# Recognizing an aromatic and charged surface on a YdhG-like protein

The site on this YdhG-like domain-containing protein from Maritalea posed a problem of mixed chemistry. Its strands and loops presented aromatic rings beside charged side chains, so a partner had to cover nonpolar surface while compensating polar groups for the water they lost. The candidate was a helical minibinder of 75 residues. No binder described here was made or assayed; all structures and binding effects were predicted.

Target sequence: MTEITPEQFLQTIEDPQRRADCTRIHDMMLAASDWPAKMWGPCVIGYSSYKYKYPSGHSGETFRIGFANRKNQITLYILWYPDKDDPLLAKLGKHKIGKGCLYIKRLSDIDESVLEQLIARAVREFGQRHEIVE

Starting binder: GSKDMPVLLQVPTPEGRKKAKKVAKRLIKEEGDKYAKKMLKAIEKYEKGKISKDKMEDKYMDAFGAVYNQIIQNN

Co-folded model of the target and the binder:
């Protein structure tokens, strides 16, 4: 379980289209946040970190935003409570929503400028809710 | 602990699944986390031969997203 860099991880992606998509998403997340990236497990790139506490008093650390290269989709951790009336999601293109994440199969299914706006919004919302309170 | 999130993400390997189950069980016991229950259940169904590895990973990672989301929203 080695400490490979996000850039090294991206080079391990065998499918050229998936490698290009993940590299582009990585660049979008760096540009929007200017946060340092590292691997969080074997397939997740996370940007910066955040120390949290459970109500029990136990604490941990997680990434602020990130994405995963999954076998059949890319998962983006930028959508904490999706709203069915979200105008950016309405313009994004083909996607699916989980309980804390956005799923896309490929960048060619979506409008990249809309995705950039979603990422920028997530970065801004994170800073407003978490960094100021610290 | 500070390494819980990277450990939860090690599920593709048998050794990683053992460690991930330990973390999930702790979150269930100590925090009552219902999505950690779903993570544990996905691994257990796969280990019993009830679902494929791909299906287990899909269910597991969906529940992981919910655990992650709750942390961000509640802190």

Each mutant was built from and compared with the reference, the best binder so far. All mutations were in the binder.

## Helices 2 and 4 across the target's strands

E57G removed a helix 4 glutamate that only grazed target R70. The predicted outcome was essentially no change in affinity. Glycine remained just as marginal, suggesting that the acid had supplied no important ion pair.

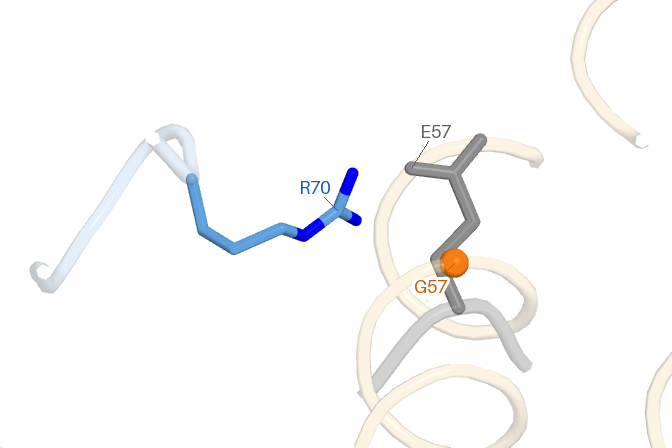
E57G beside target R70, with the old side chain gray, the new one orange and the target's residues blue. These views use one predicted model apiece and draw its polar contacts as dashes; the text follows the consensus of the predictions, so the two can differ.

E30K reversed the charge of a helix 2 residue that lay against target H58 and hydrogen-bonded to it. Computed binding was about the same. Lysine merely brushed target S56, but binder D4 gained a bond to H58, perhaps compensating.

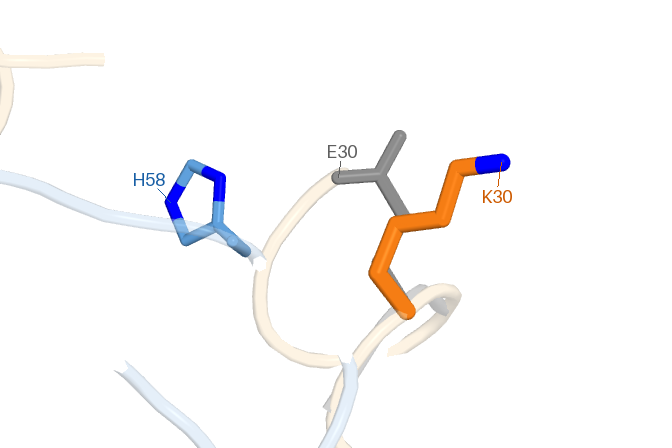
E30K with target H58.

L27E put an acid in place of the helix 2 leucine resting on target Y54. All told, this mutant was predicted to bind more weakly. Glutamate kept the contact and added a hydrogen bond, while binder R26 met target H58. The contacts did not explain the loss, though partly burying a charge may have been costly.

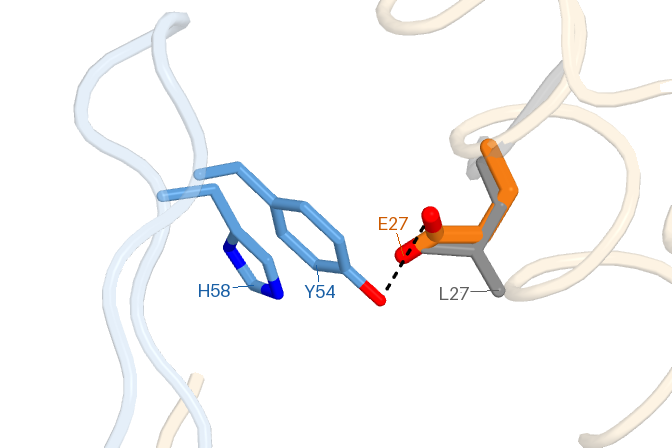
L27E with target Y54 and H58.

E30N exchanged the glutamate bonded to target H58 for a shorter, neutral amide. Predicted affinity hardly moved. Asparagine touched H58 without the hydrogen bond, which therefore seemed dispensable.

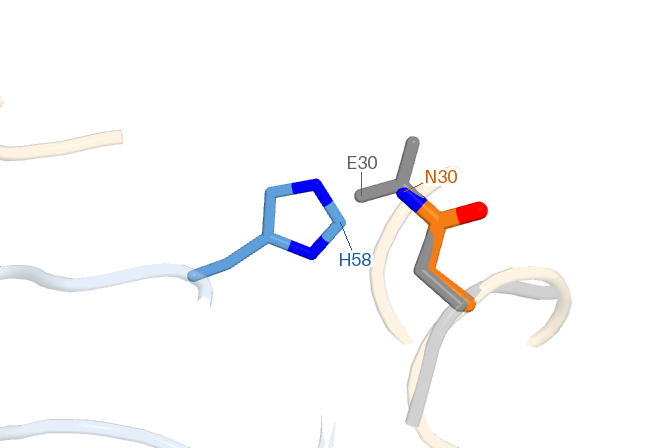
E30N with target H58.

F64E/Y68H replaced two helix 4 rings that lay on target F63 and Y77; the binder's tyrosine also bonded to target W80 and the R64 backbone. Weaker binding was computed. E64 found no stable partner, and H68 bonded to target Y50 instead. Binder L9 reached target G41, while binder P12 left target P42. Lost aromatic packing was the likely cost, though neither mutation was tried alone.

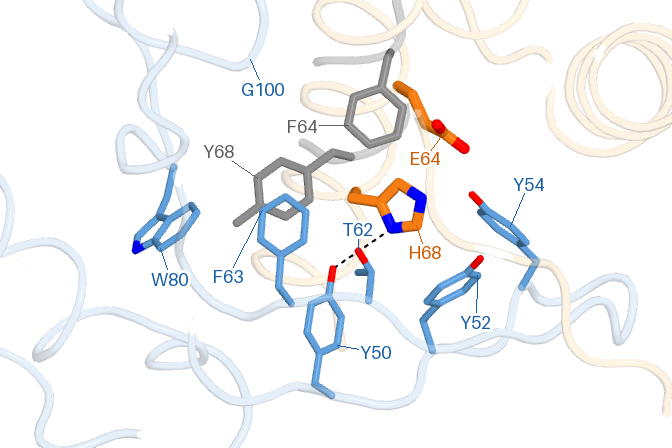
F64E/Y68H with target Y50, Y52, Y54, T62, F63, W80 and G100.

## The binder's loops and neighboring helical contacts

S2G trimmed a loop serine that skimmed target S59, G60 and E61. The mutant was expected to bind much as before. Glycine kept the same glancing contacts, so the hydroxyl apparently contributed little.

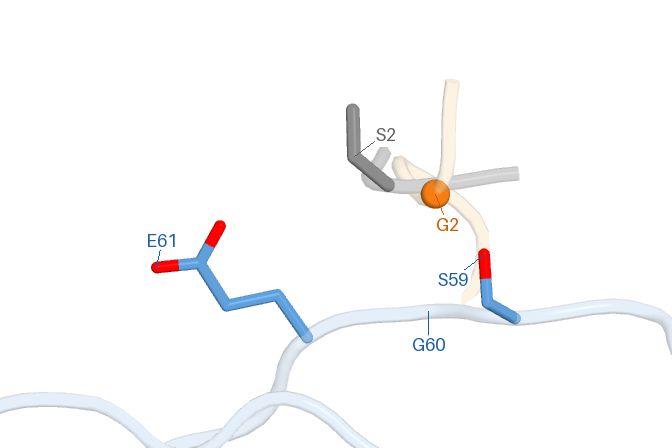
S2G with target S59, G60 and E61.

L27Q placed an amide where leucine had met target Y54. The prediction was no appreciable change in affinity. Glutamine hydrogen-bonded to Y54, and the bond to target H58 passed from binder E30 to D4. Because glutamine resembles glutamate in shape, the comparison pointed to charge as the liability in L27E.

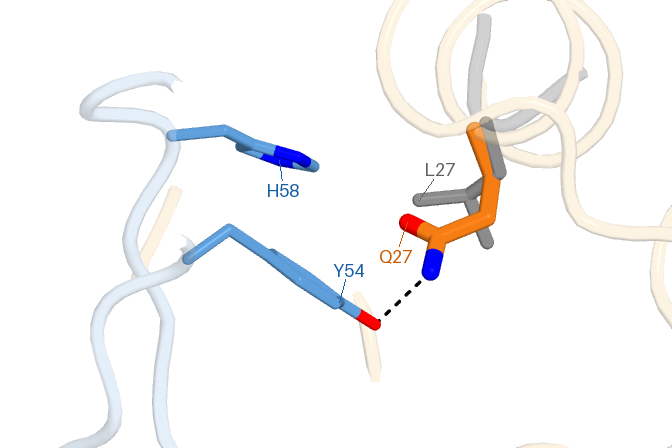
L27Q with target Y54 and H58.

Y68R removed the ring that touched target F63 and Y77 and bonded to W80 and the R64 backbone. Modelled binding was largely unaltered. Arginine lay along target T62 and F63 and bonded to the F63 and R64 backbones. Binder R26 and I72 gained contacts with target H58 and T62, respectively, while binder M61 lost target R70. A long hydrogen-bond donor could apparently stand in for tyrosine.

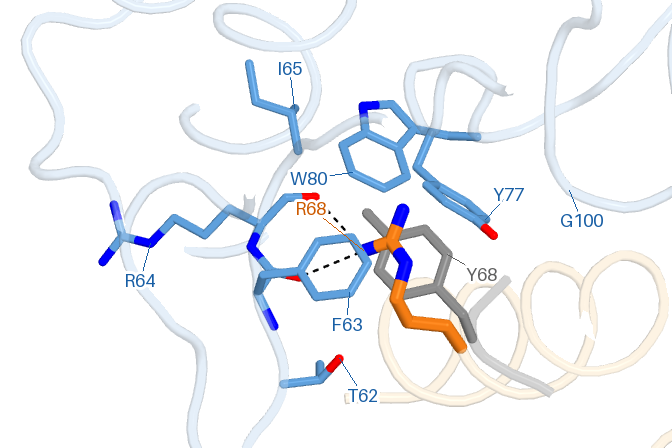
Y68R with target T62, F63, R64, I65, Y77, W80 and G100.

Q10H altered a loop glutamine at the fringe of target M1, G41 and P42. Overall, the mutant was predicted to bind no differently. Histidine settled against G41 and P42, perhaps covering too little surface to matter.

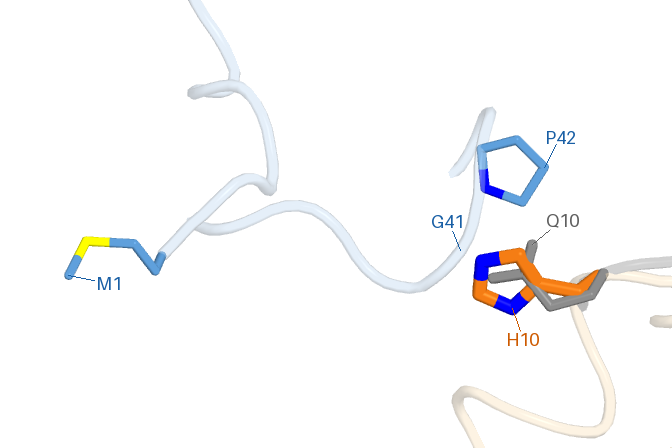
Q10H with target M1, G41 and P42.

S2T added a methyl group to the serine near target S59, G60 and E61. Predicted affinity stayed level. Threonine engaged them just as lightly, again suggesting a minor role for this side chain.

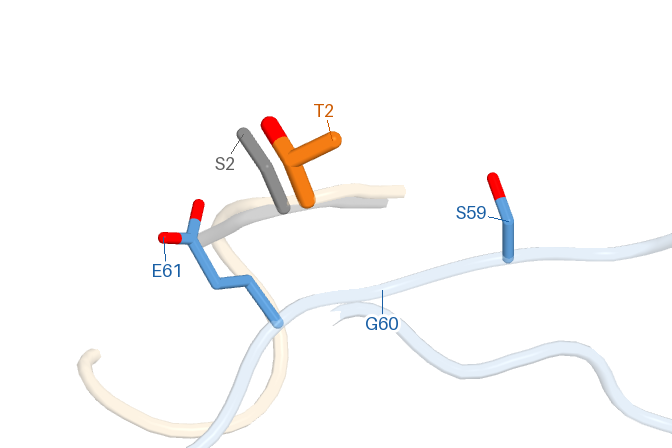
S2T with target S59, G60 and E61.

Q10N/E31S shortened both the peripheral glutamine and a helix 2 glutamate that touched target Y54 and bonded to S56 and H58. Binding was computed to be similar. N10 rested on target P42, whereas S31 had no lasting contact. Binder D4 and R26 bonded to target H58 in place of binder E30, so this polar edge seemed to accept alternative partners.

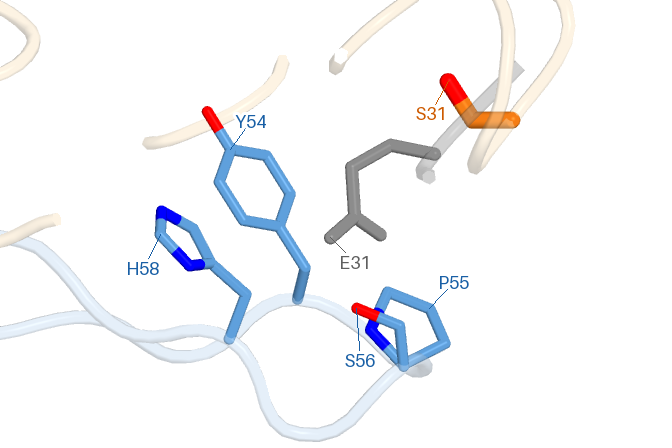
E31S with target Y54, P55, S56 and H58.

## Helix 1 and the far end of helix 4

V67L lengthened a helix 4 valine that had no persistent contact with the target. All told, the mutant was predicted to bind more strongly, and it replaced the starting design as the reference. Leucine only just reached target Y54, too little to explain the gain. Its greater helix propensity may have steadied the segment carrying binder F64 and Y68.

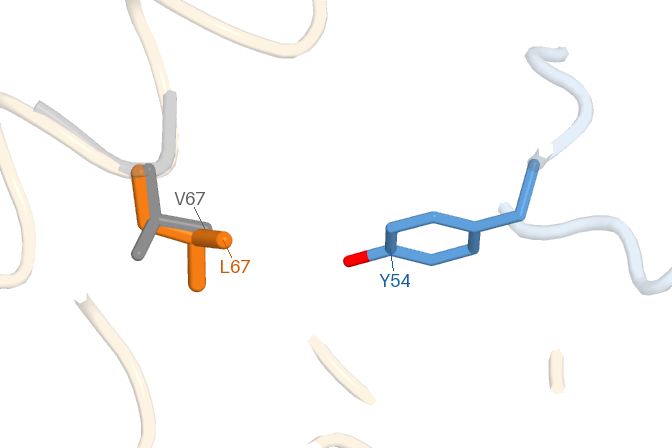
V67L with target Y54.

Q73R changed a helix 4 glutamine that bonded to the target's W80 backbone and leaned on Y81. The predicted outcome was comparable affinity. Arginine lay against both residues without that bond, and binder A66 lost touch with target K99. Gains and losses may have cancelled.

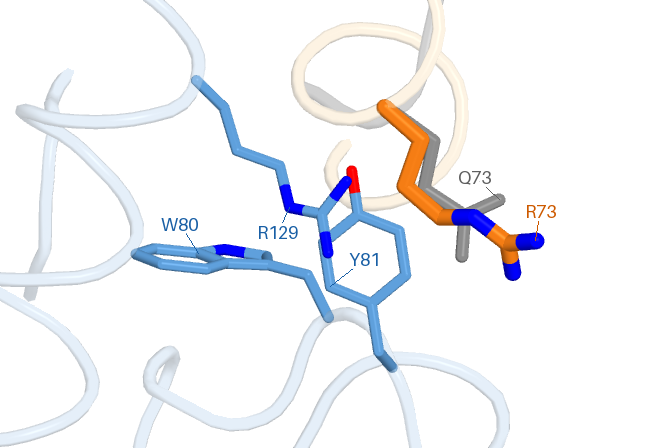
Q73R with target W80, Y81 and R129.

P6S/E31D changed the helix 1 proline on target W40 and the helix 2 glutamate beside target Y54, S56 and H58. Computed binding was nearly unaltered. S6 still met W40, and D31 kept Y54 while bonding to S56. Binder K3 gained a backbone bond with target E61, and binder D4 paired with target K38 and touched W40. These additions brought no evident benefit, possibly because exposed polar bonds compete with water.

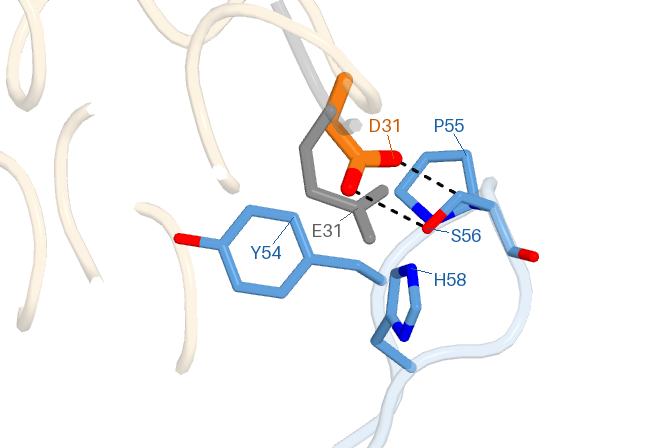
E31D with target Y54, P55, S56 and H58.

P6K/F64W replaced the same proline on target W40 and enlarged the ring lying on target F63 and Y77. This mutant was expected to bind more strongly and became the reference, with V67L retained. K6 kept W40 and formed a salt bridge with target E3, despite the like charge of target K38 nearby. W64 covered the same two rings as before. Binder S2 gained a backbone bond to target E61, binder L9 reached target G41, and binder M5 shifted from target W40 to Y52. The ion pair, the broader indole or both could have been responsible.

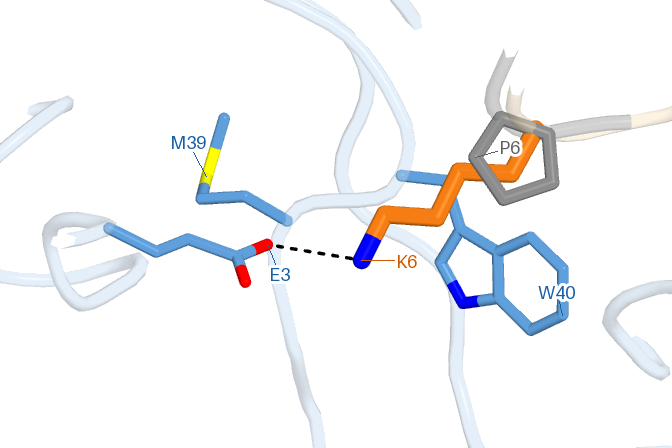
P6K with target E3, M39 and W40.

K6I/G65K removed the lysine paired with target E3 and put another on helix 4, where glycine had lightly touched target Y77 and K99. The predicted outcome was a large loss of affinity. I6 kept only target W40. K65 pressed on target Y77 and bonded to Y103, close to the positive R70. Binder D62 lost its bond to Y103, binder Q10 its bond to the W40 backbone, and binder Y35 its contact with K99, although binder Y68 gained a bond to the target's F63 backbone. Crowding and repulsion at position 65 were plausible causes, but could not be separated from the lost salt bridge.

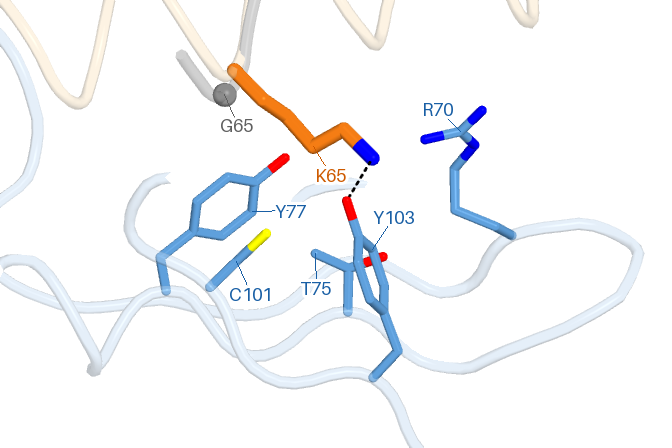
G65K with target R70, T75, Y77, C101 and Y103.

K19A/Q73R changed a helix 2 lysine with no stable target partner and the glutamine beside target W80 and Y81. Modelled binding was about equal to that of the reference. A19 remained unengaged, while R73 touched both residues and this time kept the W80 backbone bond. Arginine again seemed an even exchange for glutamine.

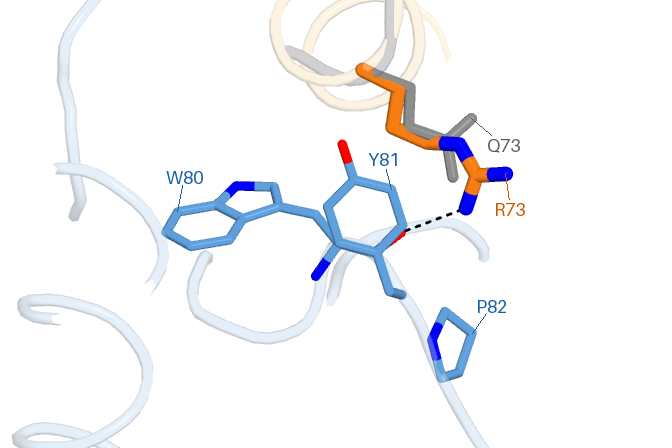
Q73R with target W80, Y81 and P82.

## The interface as a whole

The best design carried P6K/F64W/V67L. It was predicted to bind more tightly than the starting binder, with a confidently modelled interface.

Final binder: GSKDMKVLLQVPTPEGRKKAKKVAKRLIKEEGDKYAKKMLKAIEKYEKGKISKDKMEDKYMDAWGALYNQIIQNN

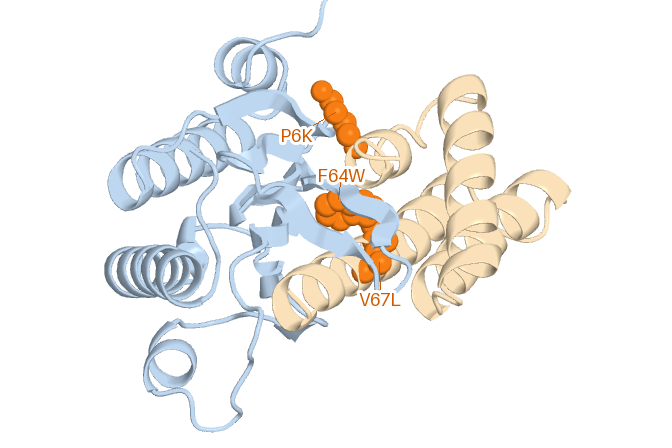
The final complex, with the target pale blue, the binder pale orange and the side chains that differ from the start as orange spheres.

The predictions favored a binder anchored by helix 4, with an aromatic ring at position 64 against target F63 and Y77, tyrosine or arginine at 68 bonding to the target backbone, and leucine over valine at 67. Lysine at 6, reaching target E3 and W40, was favored in combination with tryptophan at 64. Binder D54 and D58 paired with target K71 and R70, and binder L9 and I72 covered target W40 and W80, although these positions were never varied.

Binder positions 2, 10, 30, 31, 57 and 73 tolerated the replacements tried. The predictions disfavored an acid at 27, the joint exchange of the rings at 64 and 68 for glutamate and histidine, and above all lysine in place of glycine 65, near target R70, combined with loss of the lysine at 6.